Side-chain choices in a nanobody against L-2,4-diaminobutyric acid acetyltransferase

The target was L-2,4-diaminobutyric acid acetyltransferase from Bordetella parapertussis: MRKDETSNTSPDISVAQPASALRYHLRPPRRNDGAAIHQLVSECPPLDLNSLYAYLLLCEHHAHTCVVAESPGGRIDGFVSAYLLPTRPDVLFVWQVAVHSRARGHRLGRAMLGHILERQECRHVRHLETTVGPDNQASRRTFAGLAGERGAHVSEQPFFDRQAFGGADHDDEMLLRIGPFTHPPH

The starting binder was a nanobody (VHH): EVQLVESGGGLVQAGGSLRLSCAASGFTFSSYAFGWYRQAPGKQRVVVASIRSDGNASYPDSVKGRFTISRDNAKNTVYLQMNSLKPEDTAVYYCAKLRRSSTSGSIHWGQGTQVTVSS

A model of the two together, with the target as the first chain:
Amino acid sequence: MRKDETSNTSPDISVAQPASALRYHLRPPRRNDGAAIHQLVSECPPLDLNSLYAYLLLCEHHAHTCVVAESPGGRIDGFVSAYLLPTRPDVLFVWQVAVHSRARGHRLGRAMLGHILERQECRHVRHLETTVGPDNQASRRTFAGLAGERGAHVSEQPFFDRQAFGGADHDDEMLLRIGPFTHPPH
Amino acid sequence: EVQLVESGGGLVQAGGSLRLSCAASGFTFSSYAFGWYRQAPGKQRVVVASIRSDGNASYPDSVKGRFTISRDNAKNTVYLQMNSLKPEDTAVYYCAKLRRSSTSGSIHWGQGTQVTVSS
């Protein structure tokens, strides 16, 4: 029984839990989403804005581990970029989580991460990894919530220090690891 | 110690202009992005402008064309020029130092300055 709840499926999983009065459609990005994703990220400081070309490549080559949250009007208000680590493919690395301010407070970030983890592409994933700055409590709450939903541990360790960024003026990035995911298929 | 001190807020009539300033100290100013955020009573704090270390600026549609963010690296100061002000622009405005992050970011906030736009 591969899908069976080994993870506790809440009553709401068959009906997407709305994050607010808006109901977002969660889906893989398409090639044509790149510009809208770029615009979304530009409106989500302090998240770094990468080139439009980077988002086009993510949409083209990594759609199965990325997600967009599309409003009923077709606007993209959420985006997660992620990939499986090439040398440890049981690890999903989450690069960016962008949620527009109008959609904040709706647990959309957790919903998007969960959507990725439930895909067939991610059926072997035992851990999620990401980086957070030392003071970023909002991101820590999002990932702790995801861990709690899945009965997983959260650990944190140094990863990129300021010297990796070429000087003392950049804060450290801490590695956050979530897993092993509870109740994997047998 | 990181400090961000906003100034320039006040009462202004609709259609008027204000310029906010944010004096920054305690870090290497030129290496960071900055933002202006606002919070109206009972609402969430939202971005109205951001500027990267390379000078590239971004705005939500609600203020695009009316607000301009700028930075002066020699004075360690970030500015927000607000033109064509409307009553809905009434809020506390916060300067923010945006931590460089390739994966997720964090924000260091100033104390805020009140902007009130009357009809």

The site included target loops around Pro46, Asn136 and Asp169, strand residues such as Trp95, Thr131 and Glu173, and helix residues such as Glu43, Ser139 and Arg162. Numbering is sequential along each chain and follows no antibody scheme. All structures and binding effects were computed, so experiments might show something different. Each variant was made from the best binder so far, called the parent, and compared with it.

Relative to the starting design, p.Ser102Val in CDR3 made the predicted interaction weaker. Valine replaced a hydroxyl with a branched nonpolar group, but neither binder could be placed reliably on the target, so no contact explained the loss.

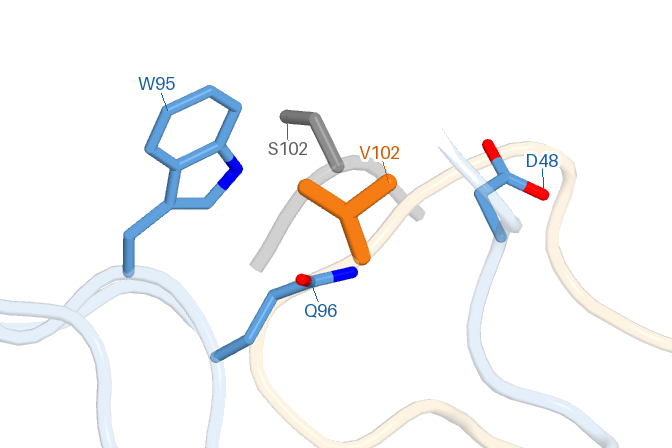
The p.Ser102Val substitution, with the old side chain gray, the new one orange, and target Asp48, Trp95 and Gln96 blue. In every panel, a dashed line is a polar contact in that particular model; a bond that most other predictions lack is treated as absent in the text.

Carrying p.Arg100Leu/p.Ser102Pro in CDR3, the binder was predicted to bind far better, and it became the parent. A defined pose appeared, with Leu100 resting against target Pro46 and Asp48 and the Pro102 backbone hydrogen-bonded to target Gln96. Leucine may have suited the target's nonpolar proline ring, while the new proline may have stiffened CDR3. Since they came together, neither could be credited alone.

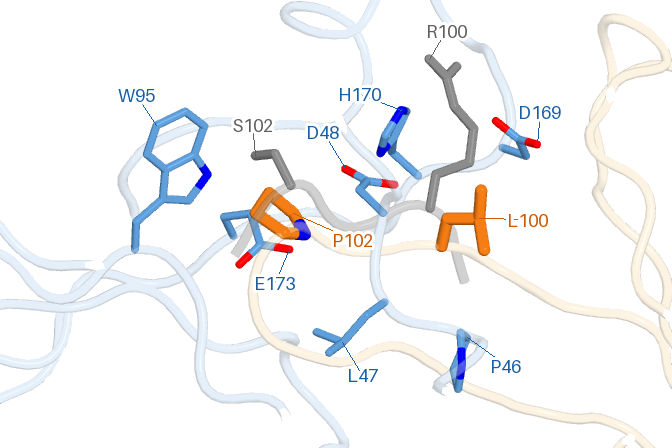
The p.Arg100Leu/p.Ser102Pro substitutions with target Pro46, Asp48, Trp95, Asp169 and Glu173.

Within CDR3, p.Leu100His/p.Gly105Ile greatly decreased predicted affinity. Leu100 had lain against target Pro46 and Asp48, and Gly105 had grazed Pro46, but the variant had no dependable pose. A more polar ring at 100, added bulk at 105, or both might have spoiled the fit.

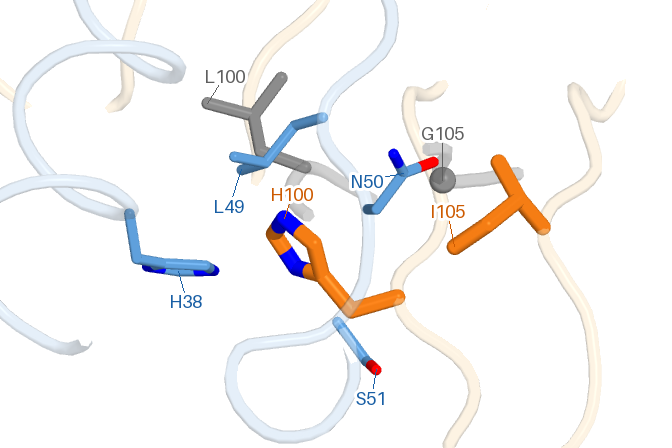
The p.Leu100His/p.Gly105Ile substitutions, with the old binder overlaid on the new pose, beside target His38, Leu49, Asn50 and Ser51.

My read on the prediction for p.Ser104Gly in CDR3 was a probable gain in affinity, and this variant became the parent. Serine had hydrogen-bonded to target Asn136, and glycine did so through its backbone. The neighboring binder residue, Thr103, gained backbone hydrogen bonds to target Asn136 and Ser139. Glycine allows backbone angles that other residues disfavor, which plausibly helped the loop settle.

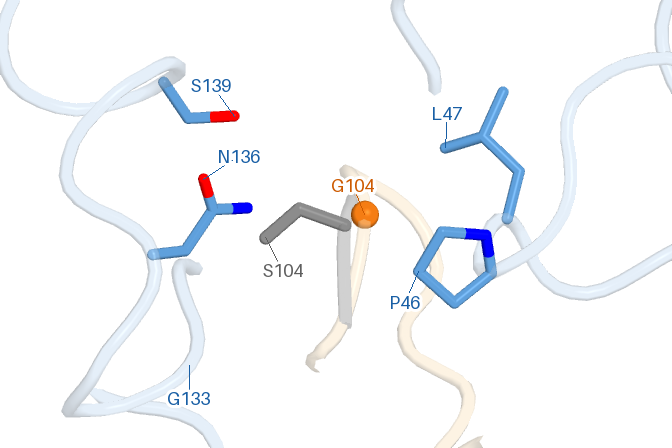
The p.Ser104Gly substitution near target Pro46, Leu47, Asn136 and Ser139.

Relative to the parent, p.Ser31Asp in CDR1 made the modelled interaction neither stronger nor weaker. Serine had only brushed target Ala168 and Asp169, whereas aspartate formed a main-chain hydrogen bond with the Asp169 backbone. That bond made no use of the new charge, and bringing acids together may have offset it. Serine stayed.

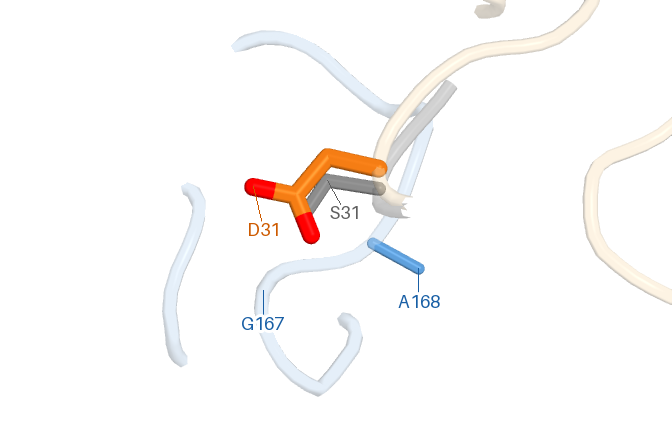
The p.Ser31Asp substitution beside target Gly167 and Ala168.

Carrying p.Pro102Gly, the binder was expected to bind much like the parent. Proline had made glancing contacts with target Trp95, Gln96, Glu173 and others, while the glycine backbone hydrogen-bonded to target Gln96, His170 and Glu173. Binder Thr103 lost its bond to target Ser139, however, and a looser loop may also have offset the gains. The substitution was not kept.

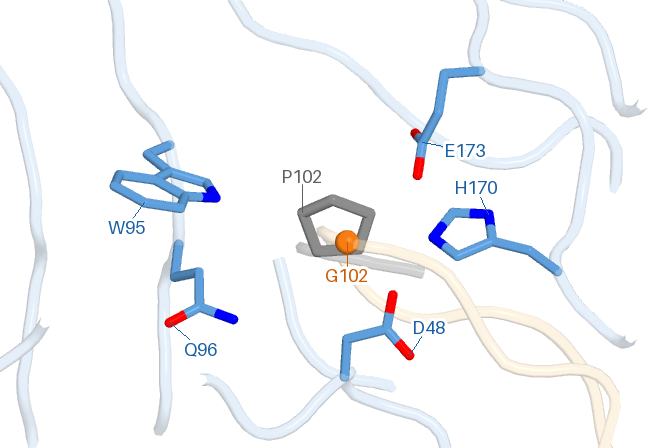
The p.Pro102Gly substitution among target Asp48, Trp95, Gln96, His170 and Glu173.

Within CDR2, p.Ser58Tyr left predicted affinity about the same. Tyrosine retained serine's contact with target Ser42 and also reached target Leu49, a reasonable partner for a ring. Meanwhile, binder Thr103 lost hydrogen bonds to target Thr131, Asn136 and Ser139, perhaps cancelling the benefit. The parent was unchanged.

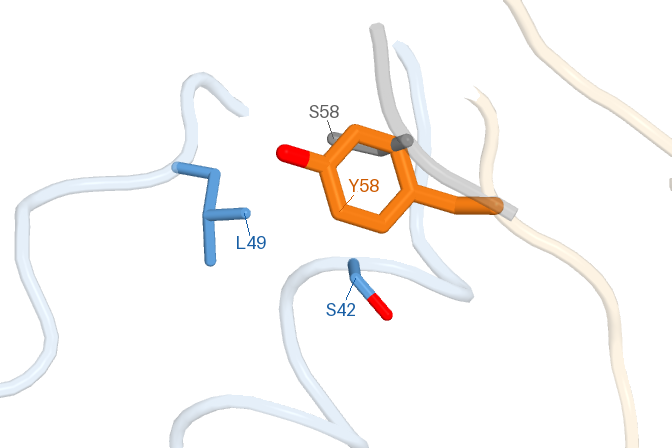
The p.Ser58Tyr substitution with target Ser42 and Leu49.

I read the prediction for p.Pro102Ser as a probable slight gain in affinity, enough to make it the parent. In place of proline's light contacts, serine sat against target Trp95 and hydrogen-bonded to target Glu173 through both backbone and side chain. Proline lacks the amide hydrogen and hydroxyl that serine can offer a carboxylate, which may explain the edge. Binder Arg52 also gained a salt bridge to target Asp169. The starting residue was thus back at 102, showing that proline was dispensable in this background.

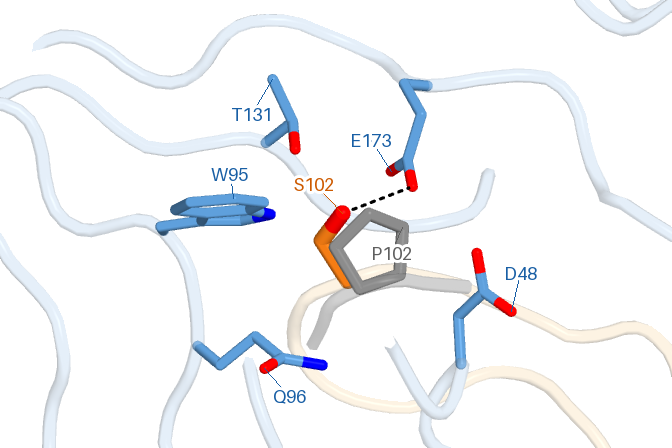
The p.Pro102Ser substitution near target Asp48, Trp95, Gln96, Thr131 and Glu173.

Relative to the parent, p.Ser102His/p.Ile107Val in CDR3 made the computed interaction far weaker. Histidine contacted target Asp48 and Trp95, hydrogen-bonding to the latter, but gave up serine's bonds to target Glu173. Binder Ala33, Arg52 and Ser53 also lost interactions with target Asp169. Valine, like isoleucine, lay against target Pro46. The contacts pointed toward the bulky histidine, although the substitutions were not separated.

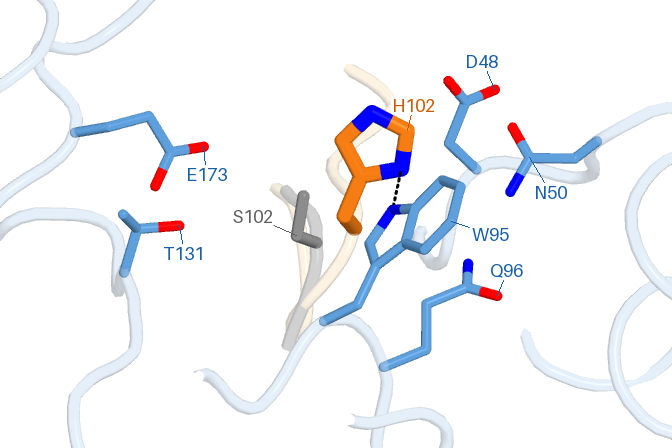
The p.Ser102His substitution with target Asp48, Asn50, Trp95 and Glu173.

Carrying p.Arg99Gly/p.Ser102Pro in CDR3, the binder was predicted to bind worse than the parent. Arginine had leaned on target Asp171, whereas glycine only skimmed it and target Pro46 and Asp169. Proline kept the contact with target Trp95 but lost the hydrogen bonds to target Glu173. Either change might have been responsible.

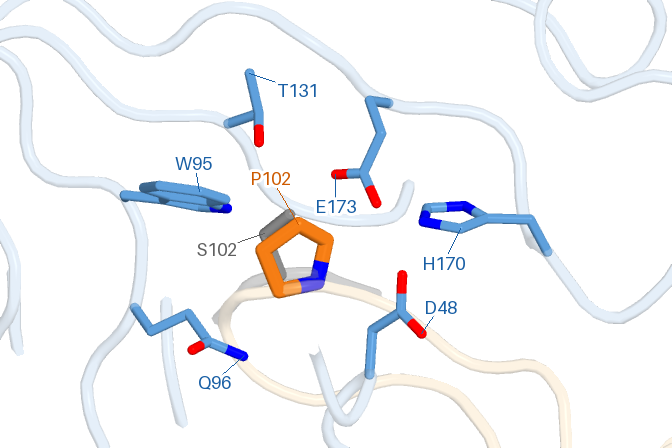
The p.Ser102Pro substitution among target Asp48, Trp95, His170 and Glu173.

Within the binder, p.Gly104Ser decreased predicted affinity. The backbone bond to target Asn136 survived, but contacts around target Asp169 were rearranged: binder Ser31 and Tyr32 gained interactions there, while Ala33, Arg52 and Ser53 lost some, including the salt bridge. Glycine had now been favored in both directions of this exchange, probably through its effect on loop shape.

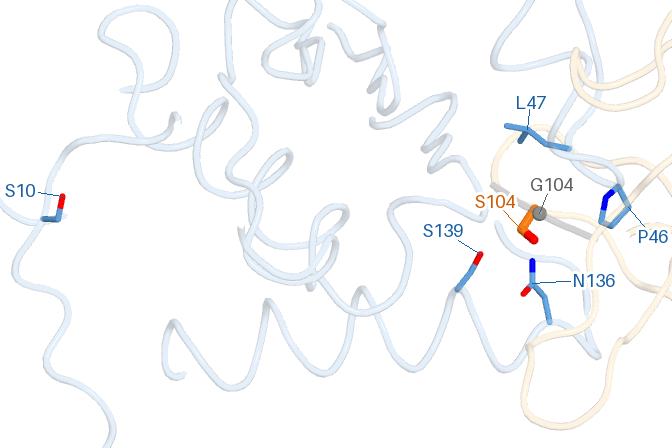
The p.Gly104Ser substitution beside target Pro46, Leu47, Asn136 and Ser139.

My read on p.Thr103Gln/p.Gly104Ile was a large loss in predicted affinity. Threonine had hydrogen-bonded to target Thr131 and Ser139. Glutamine kept the Thr131 bond, added others to target Trp95 and Thr130, and pressed against target Val97, Val132 and Phe143. Isoleucine retained glycine's bond to target Asn136 and met nonpolar target residues including Leu47 and Val99. Elsewhere, binder Ser101 lost its bond to target Glu173. The added contacts did not explain the loss, though the larger side chains may have strained the loop.

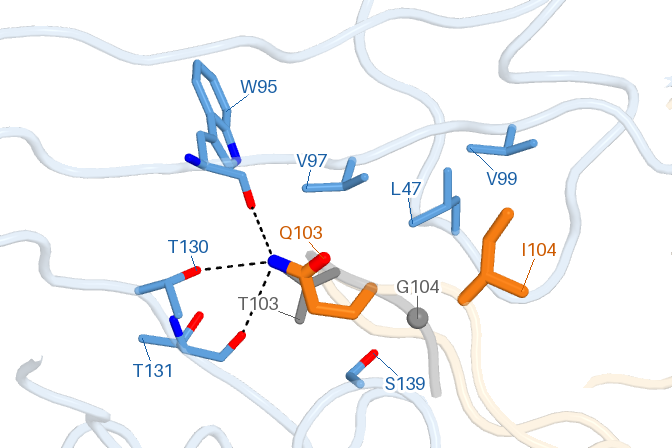
The p.Thr103Gln/p.Gly104Ile substitutions with target Leu47, Trp95, Val97, Val99, Thr131 and Ser139.

Relative to the parent, p.Arg99Gly alone made the predicted interaction neither stronger nor weaker, and arginine stayed. Close contact with target Asp171 again became marginal, while new backbone bonds from binder Ser31 and Ala33 to target Asp169 may have compensated. This suggested that the loss with p.Arg99Gly/p.Ser102Pro had come from proline or from the combination.

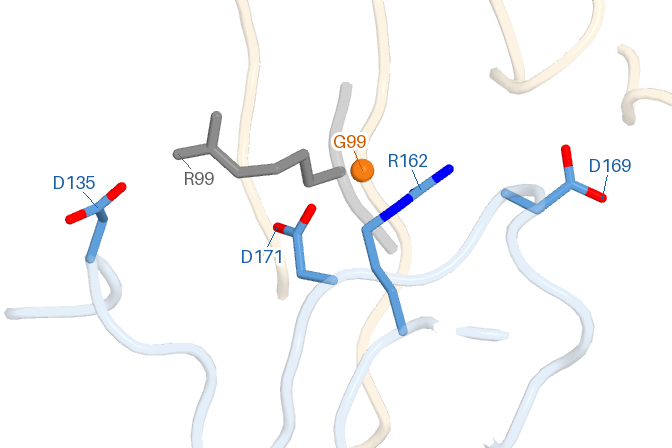
The p.Arg99Gly substitution near target Asp135, Arg162, Asp169 and Asp171.

Carrying p.Ser31Asp, now with serine at 102, the binder was predicted to bind better and became the parent. Like serine, aspartate lightly touched target Ala168 and Asp169, but it also approached target Arg162. Attraction between opposite charges may have helped, although no salt bridge appeared. The same substitution had been neutral in the Pro102 parent, where it did not reach Arg162, and such faint contacts explained the difference only tentatively.

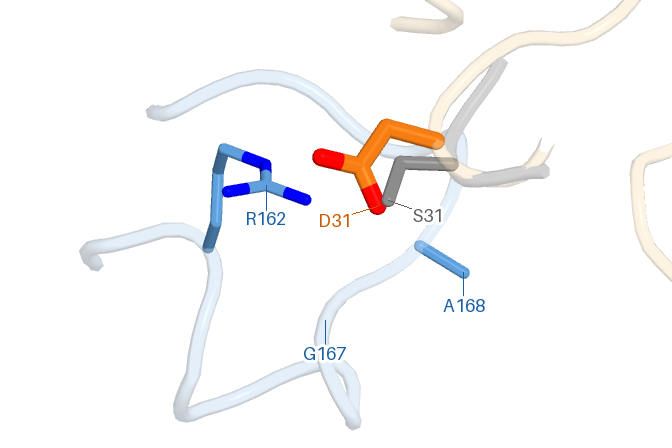
The p.Ser31Asp substitution with target Arg162, Gly167 and Ala168.

Within CDR3, p.Ser101Tyr decreased predicted affinity. Tyrosine preserved the main-chain bonds to target Pro46 and Asp48, but traded serine's bonds to target Gly133 and Glu173 for contact with target His170 and bonds to target Asp171. The pose shifted, perhaps to accommodate the ring. Binder Tyr37 lost its bond to target Pro45, and binder Asp31 came near the similarly charged target Asp169.

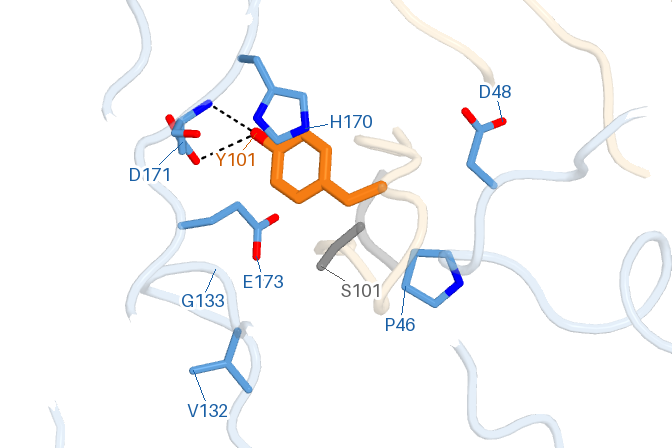
The p.Ser101Tyr substitution among target Pro46, Asp48, Gly133, His170, Asp171 and Glu173.

The best design overall carried p.Ser31Asp/p.Arg100Leu/p.Ser104Gly and was predicted to bind far better than the start, with a confidently modelled interface. Its sequence was: EVQLVESGGGLVQAGGSLRLSCAASGFTFSDYAFGWYRQAPGKQRVVVASIRSDGNASYPDSVKGRFTISRDNAKNTVYLQMNSLKPEDTAVYYCAKLRLSSTGGSIHWGQGTQVTVSS

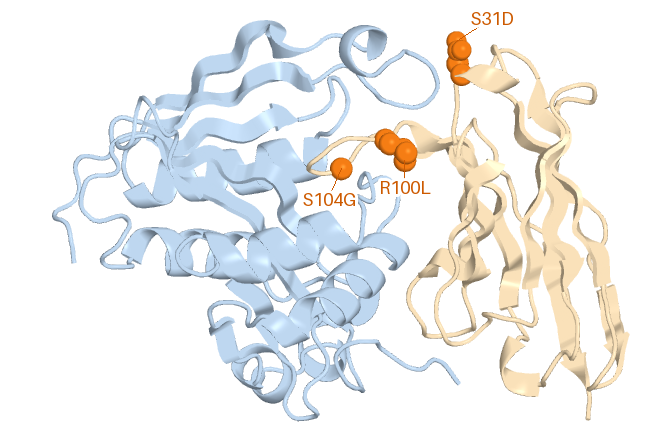
The whole final complex, with the target pale blue, the binder pale orange, and side chains differing from the start as orange spheres.

The predictions favored an interface built around binder residues 100 to 104. Leucine at 100 lay against target Pro46 and Asp48, with its backbone bonded to target Asp169 and Asp171, although its contribution was never isolated. Small hydroxyl side chains followed it: serines at 101 and 102 for target Glu173, and threonine at 103 for the target Thr131 backbone. Glycine was preferred at 104, beside target Asn136.

Around this core, binder Leu98 and Ile107 covered target Pro46, framework Tyr37 and Val47 met target Pro45, and binder Arg52 formed salt bridges with target Asp48 and Asp169. Aspartate at binder position 31 helped in the Ser102 background, while positions 58 and 99 tolerated the single substitutions tried. The predictions argued against bulky side chains at 101 to 104, even when they added contacts. They favored a compact CDR3 that kept its hydrogen bonds to this largely acidic site.